Notes on a nanobody against a DUF6894 family protein

The target is a DUF6894 family protein from Bradyrhizobium sp. LHD-71, and the chain used here may be only one domain of it. DUF stands for "domain of unknown function". The binder is a nanobody of 125 residues, a single antibody domain that reaches its target mainly through three loops: CDR1, CDR2 and CDR3. Residues are numbered sequentially along each chain, not by an antibody scheme.

Target sequence: MPRYFFNVYNGTERHVDDVGEVLLGCREAWHEATISAGQSLRGLDGKLLLGSDWCMEVLDESGHKLYSLHVSATVHE

Starting design: QVQLVESGGGVVQPGRSLRLSCAASGSTSNLYRTGWYRQAPGKQRELVASIRISDGYTNYADSVKGRFTISRDNSKNTMYLQMNSLKPEDTAVYYCYAVGIPGVQVPDSSSYAYWGQGTQVTVSS

Folding the sequences together gives this model.
Amino acid sequence: MPRYFFNVYNGTERHVDDVGEVLLGCREAWHEATISAGQSLRGLDGKLLLGSDWCMEVLDESGHKLYSLHVSATVHE
Amino acid sequence: QVQLVESGGGVVQPGRSLRLSCAASGSTSNLYRTGWYRQAPGKQRELVASIRISDGYTNYADSVKGRFTISRDNSKNTMYLQMNSLKPEDTAVYYCYAVGIPGVQVPDSSSYAYWGQGTQVTVSS
Repeated sequence: MPRYFFNVYNGTERHVDDVGEVLLGCREAWHEATISAGQSLRGLDGKLLLGSDWCMEVLDESGHKLYSLHVSATVHE
Repeated sequence: QVQLVESGGGVVQPGRSLRLSCAASGSTSNLYRTGWYRQAPGKQRELVASIRISDGYTNYADSVKGRFTISRDNSKNTMYLQMNSLKPEDTAVYYCYAVGIPGVQVPDSSSYAYWGQGTQVTVSS
């Protein structure tokens, strides 16, 4: 019964998922990542630093990275 | 932060039903997912069911599919686990948990999740 972990770097802090979520497989883990990422960006309340990255890493129980999801903000002069 | 309080545990005969409740209080507006884990004597803690708060998407352990139903009353910040057709192997301490939106809300304890103190469910003939 696979467990997946969703670590986040929000531009200032690294947030380590030490609980994880039991899901049917890696496709379900990717779906979870995309949904939670959307909510995480909304929840930043506009505080993502311009010129920085937001990143979510999805890991399996062995600590192997399966997916990374990145959001970048760029200022154009 | 968030406090979680479980209720509804007890002793029942096989084939009967129980309904567990988990009330959330405190800074609940940024919770992302909530659900139930259980731990039977001599076993590791296992997921029972979870519900994503934004859209109600549910996930169930295979051992409880078709018998247990998780639901949430958004207006009361309360989650429920309806447990039907209970079996002796469902005997465990049931823990409510909640996870905040990643990178927005985390527990003070450096844990990723908030946990309740647990409620005992015993199914015996």

Everything below is computed, not measured: complexes are predicted, and each effect on binding is judged from the predicted interface. Whether any of these proteins binds in reality is unknown.

How does the starting design sit? The model gives no placement that can be trusted, so we cannot yet say which binder residue meets which target residue. This design is the first reference. Each mutant is made from the current reference and compared with it, and replaces it only if its predicted affinity is higher.

Mutant 1. The swap is S54D, in CDR2. Predicted affinity stays about the same, and the starting design remains the reference. Neither S54 nor D54 is placed with confidence, so there are no contacts to compare. The swap trades a small polar side chain for a negatively charged one, but the models cannot tell us what that charge would meet on the target.

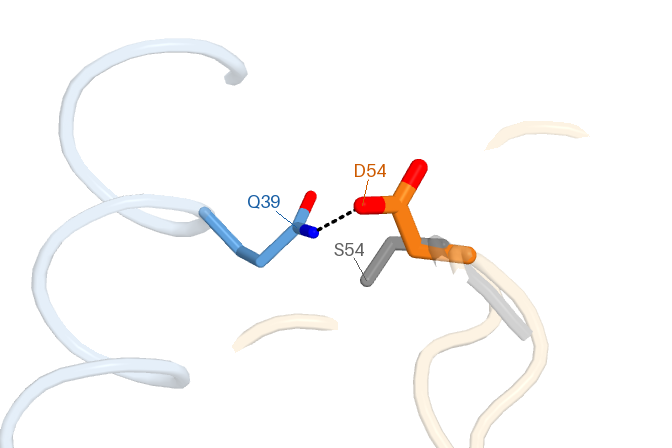
S54D in CDR2 with target residue Q39; the old side chain is gray, the new one orange and the target blue. Throughout, dashed lines are the polar contacts of just the one model drawn; the text goes by what most predictions agree on, which may be fewer bonds.

Mutant 2. The next swap, also in CDR2, is N59L. Predicted affinity increases, and N59L becomes the reference. N59 has no reliable placement to compare with, but L59 now rests against L23 and L24 in a loop of the target. A likely reason is polarity: leucine is nonpolar, like the two target leucines, whereas asparagine carries a polar amide.

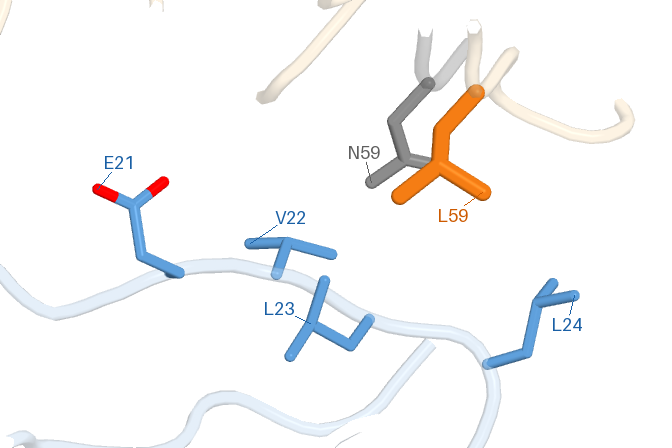
N59L in CDR2, with target residues E21, V22, L23 and L24.

Mutant 3. Two swaps come together, R52Y/Y112V, one in CDR2 and one in CDR3. Predicted affinity decreases sharply, so the reference stays. There, R52 forms a salt bridge with E32 on a target helix and packs against I35. Y112 hydrogen-bonds to H15 and to the backbone of V16, and packs on H15, V16 and D17, all in a target loop. The mutant has no trustworthy placement. Losing the positive charge opposite E32 may contribute, but the pair cannot be separated here.

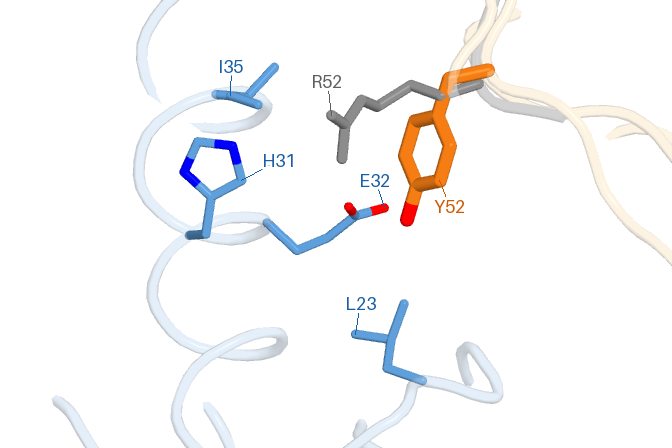
R52Y laid onto the earlier design's pose, with target residues L23, H31, E32 and I35.

Mutant 4. P102L changes a CDR3 residue. The result is a large decrease in predicted affinity, and the reference is kept. P102 packs on the target's F6, S36 and M56, and its own backbone hydrogen-bonds to S40. With L102 the model finds no dependable placement. Both side chains are nonpolar, so polarity is an unlikely cause; the different size and shape of leucine may be harder to fit.

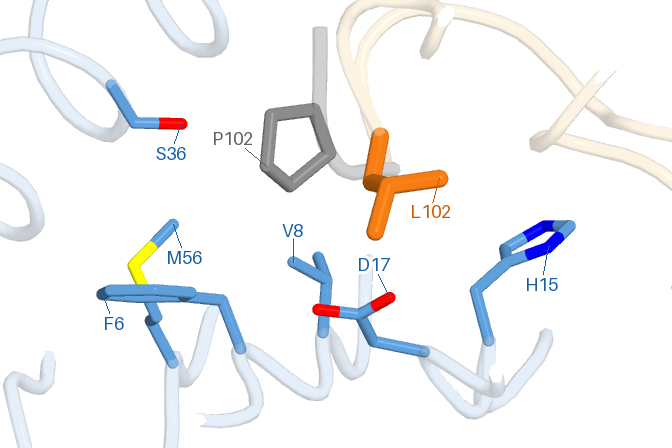
P102L in CDR3, with target residues F6, V8, H15, D17, S36 and M56.

Mutant 5. Here S111F puts a large aromatic ring in CDR3. Predicted affinity falls steeply, and the reference does not change. S111 has no lasting contact with the target, and F111 cannot be placed reliably. The contacts therefore do not explain the drop, though the jump in side-chain size is a possible cause.

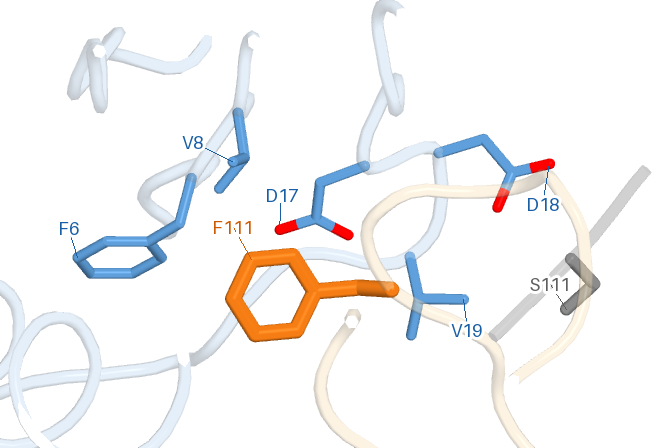
S111F laid onto the earlier design's pose, with target residues F6, V8, D17, D18 and V19.

Mutant 6. R52S/S111L combines a CDR2 swap with a CDR3 swap. Again predicted affinity decreases by a large margin, leaving the reference in place. R52 has its salt bridge to the target's E32 and its packing on I35 to lose, while S111 has no steady contact. The mutant's placement is uncertain. Serine is small and uncharged, so it cannot replace the salt bridge, which may be part of the answer; the share due to S111L is unknown.

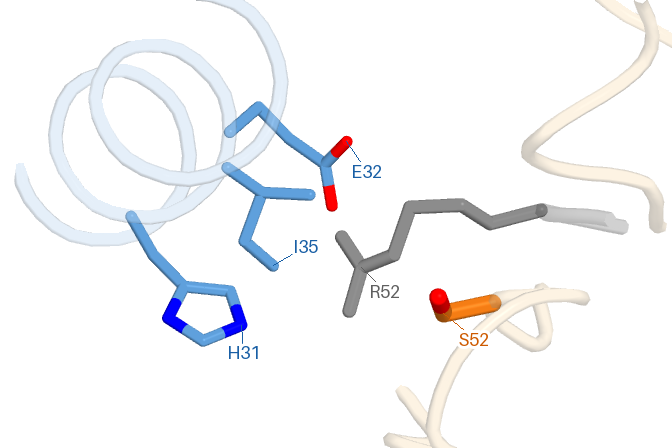
R52S in CDR2, with target residues H31, E32 and I35.

Mutant 7. L59Q returns to the CDR2 position seen in mutant 2. Predicted affinity decreases, though less drastically than in the mutants just before, and L59 is retained. In the reference, L59 packs on the target's L23 and L24; Q59 has no reliable placement. Glutamine is similar in length to leucine but polar, so the inference is that this leucine-lined spot prefers a nonpolar side chain.

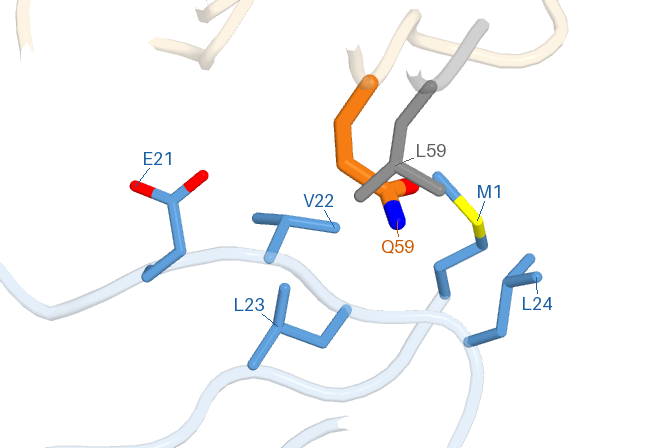
L59Q in CDR2, with target residues M1, E21, V22, L23 and L24.

Mutant 8. Y32D/I101P alters CDR1 and CDR3 at once. There is a sharp decrease in predicted affinity, and the reference holds. Y32 hydrogen-bonds to the target's E32 and packs on E32, S36 and Q39, all on one helix. I101 packs on Q39 and S40. No confident placement emerges for the double mutant. D32 would bring a negative charge towards the negative E32, a plausible source of repulsion, but I101P could also be responsible.

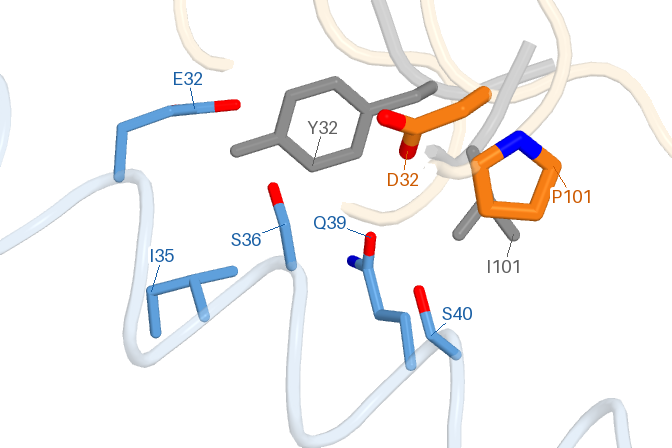
Y32D/I101P, with target residues E32, I35, S36, Q39 and S40.

Mutant 9. Y32F removes only the hydroxyl group from the CDR1 tyrosine. Predicted affinity increases, and the reference now carries F32 as well as L59. The hydrogen bond to the target's E32 disappears, but the ring still packs on E32, S36 and Q39 and now reaches I35 too. It seems that a fully nonpolar ring suits this patch of the helix better, even at the cost of a hydrogen bond.

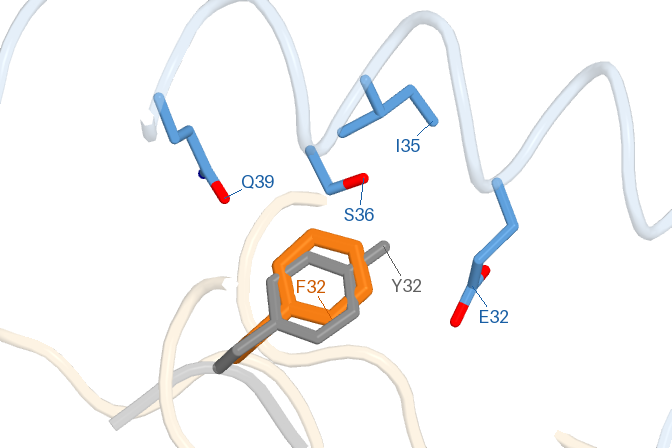
Y32F in CDR1, with target residues E32, I35, S36 and Q39.

Mutant 10. R52L tests the CDR2 arginine by itself. Predicted affinity decreases sharply, and R52 stays in the reference. Before the swap, R52 pairs with the target's E32 in a salt bridge and packs on I35; afterwards the placement is no longer reliable. Leucine could in principle still pack on I35, but it has no charge to offer E32. That missing charge is the likely problem.

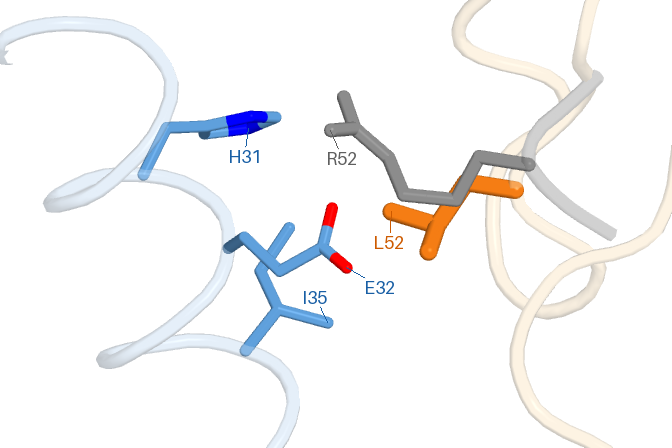
R52L in CDR2, with target residues H31, E32 and I35.

Mutant 11. F32T/G103N joins a CDR1 swap to a CDR3 swap. Predicted affinity drops a long way, so the reference is unchanged. F32 packs on the target's E32, I35, S36 and Q39, while G103 makes only light contact with V8, H15 and S40. The mutant cannot be placed with confidence. Threonine is smaller than phenylalanine and has no ring to cover the helix, which may matter, but G103N is not tested separately.

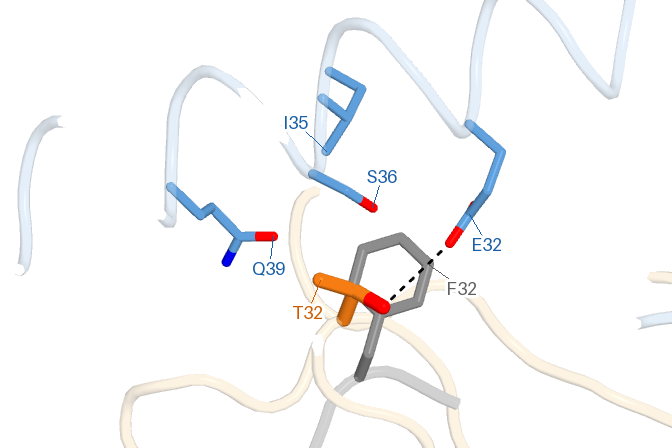
F32T in CDR1, with target residues E32, I35, S36 and Q39.

Mutant 12. Y97L replaces an aromatic residue in CDR3. Predicted affinity decreases, and the reference keeps Y97. Y97 has only a slight contact with the target's E21, and L97 has no steady one. Other changes appear elsewhere: R33 no longer packs on E21, Y37 loses its hydrogen bond to the target's R3, and V104 begins to pack on S40. The direct contact is too small to explain the result alone; the losses around it may add to the effect.

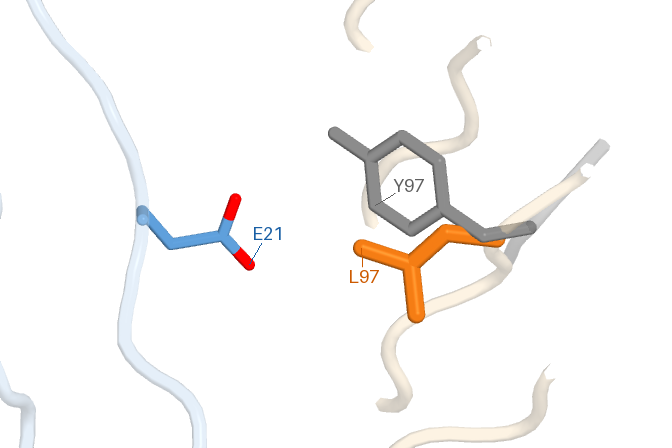
Y97L in CDR3, with target residue E21.

Mutant 13. R52H offers a different polar side chain at the CDR2 arginine position. Even so, predicted affinity decreases sharply and the reference stands. H52 keeps a hydrogen bond to the target's E32 but loses the salt bridge and the packing on I35. S54 gains a hydrogen bond to Q39, while L59 stops packing on L24 and Y112 loses its hydrogen bond to H15. The inference is that a hydrogen bond is a poor substitute for arginine's full positive charge here.

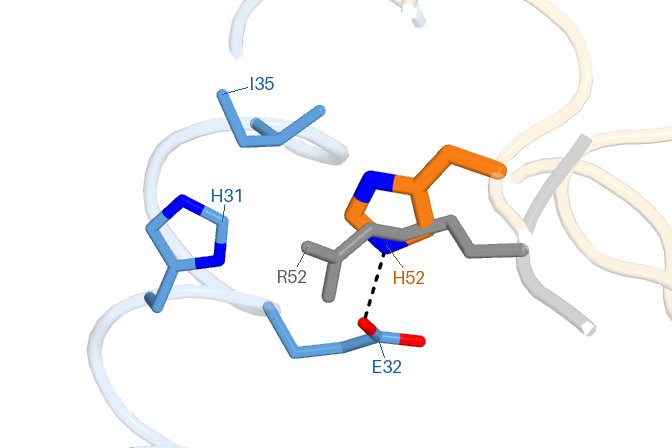
R52H in CDR2, with target residues H31, E32 and I35.

Mutant 14. Y57F trims a hydroxyl group from a CDR2 tyrosine. Predicted affinity is essentially unchanged, so the reference is not replaced. Y57 only grazes the target's L24 and E28, and F57 has no steady contact at all. With so little contact to begin with, there is probably little to lose.

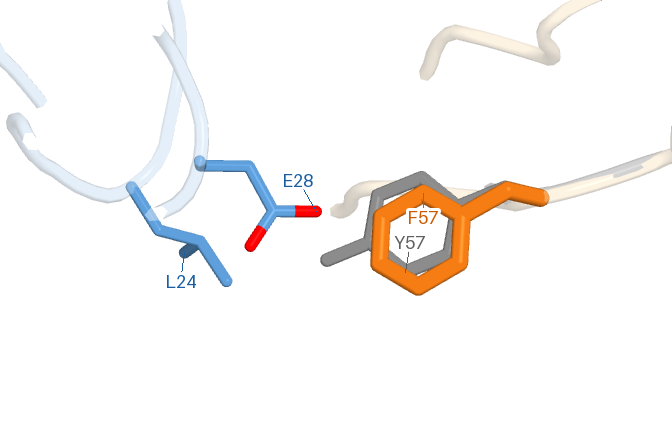
Y57F in CDR2, with target residues L24 and E28.

Mutant 15. R33T/L59S changes one residue in CDR1 and one in CDR2. Predicted affinity decreases sharply, and both original residues remain in the reference. R33 forms salt bridges with the target's E21 and E32 and packs on E21; L59 packs on L23 and L24. The double mutant has no reliable placement. It gives up a positive charge and a nonpolar side chain together, and either loss could matter, so the blame cannot be divided.

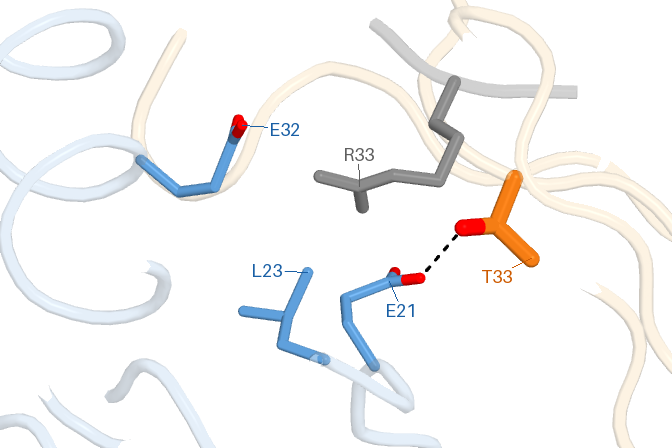
R33T in CDR1, with target residues E21, L23 and E32.

Mutant 16. F32V keeps CDR1 position 32 nonpolar but removes the ring. The outcome is a steep decrease in predicted affinity, and F32 is kept. F32 packs on E32, I35, S36 and Q39 of the target helix, whereas V32 packs on Q39 alone. Since valine is nonpolar too, being nonpolar is apparently not enough; the smaller side chain probably covers too little of the helix.

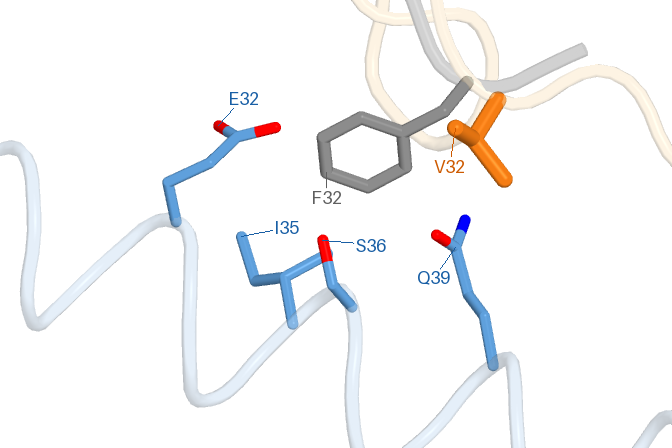
F32V in CDR1, with target residues E32, I35, S36 and Q39.

Mutant 17. V99R/S111L makes two swaps in CDR3. Predicted affinity increases, and the pair is carried into the reference. V99 only brushes the target's E21, but R99 forms salt bridges with D17 and E21, hydrogen-bonds to the backbone of G20, and packs on G20 and E21. Position 111 touches D18 and V19 lightly both before and after. Y97 now packs on E21, while R33 loses its salt bridge to E21. The new positive charge beside two acidic residues is a plausible reason, but S111L is never separated from it.

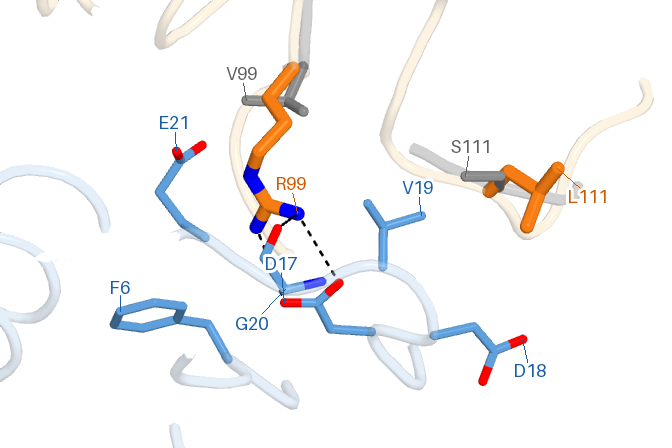
V99R/S111L in CDR3, with target residues F6, D17, D18, V19, G20 and E21.

Mutant 18. S110T/Y112F makes two small changes in CDR3. Predicted affinity stays about the same, and the reference is not replaced. S110 has a slight contact with the target's V16 and D18, which T110 does not keep. Y112 hydrogen-bonds to the backbone of H15 and packs on H15, V16 and D17, while F112 only skims V16. Why losing these contacts costs so little is not clear from the models.

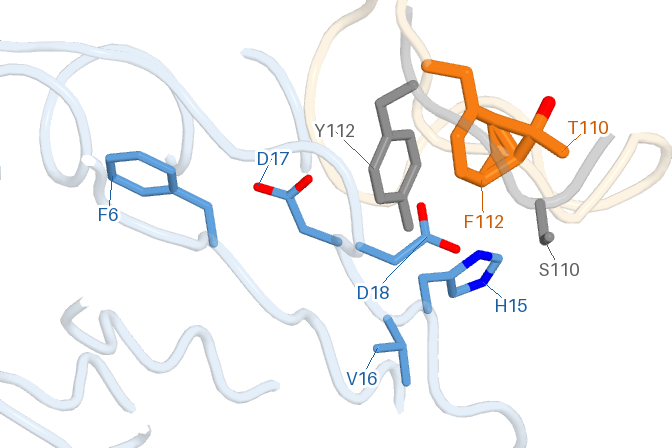
S110T/Y112F in CDR3, with target residues F6, H15, V16, D17 and D18.

The best design overall is therefore the reference after mutant 17. It differs from the start by Y32F, N59L, V99R and S111L, and its predicted affinity is far higher than that of the starting design. Confidence in its modelled interface is moderate.

Final design: QVQLVESGGGVVQPGRSLRLSCAASGSTSNLFRTGWYRQAPGKQRELVASIRISDGYTLYADSVKGRFTISRDNSKNTMYLQMNSLKPEDTAVYYCYARGIPGVQVPDSSLYAYWGQGTQVTVSS

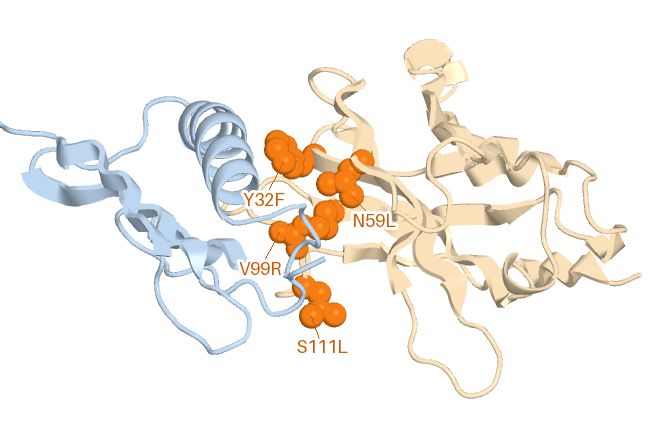
The whole final complex, with the target pale blue, the binder pale orange and the side chains that differ from the start shown as orange spheres.

What does this target want from a binder? The predictions favor positive charge opposite its acidic residues. R52 facing E32 is the clearest case: tyrosine, serine, leucine and histidine all come with sharp decreases, two of them as single swaps. R99, near D17 and E21, follows the same logic, though its gain arrives together with S111L. R33 also pairs with E32 in the final model, but it is tested only alongside L59S.

On the helix around I35, S36 and Q39, the predictions favor a large, nonpolar aromatic side chain at position 32. Phenylalanine does better than tyrosine, and valine does much worse than phenylalanine. Threonine and aspartate also appear in poor mutants, each with a second swap. Beside L23 and L24, position 59 favors leucine over asparagine or glutamine.

In CDR3, P102 is best left alone as far as the one swap tried there shows, and Y97 is preferred to leucine. Y112 makes many contacts, yet phenylalanine seems tolerated when paired with S110T. At position 111, phenylalanine is predicted to be harmful, while leucine is acceptable alongside R99. Y57 appears to matter little.

The main things to avoid, on these predictions, are removing the charge at R52, shrinking the ring at position 32, and placing a polar side chain at position 59.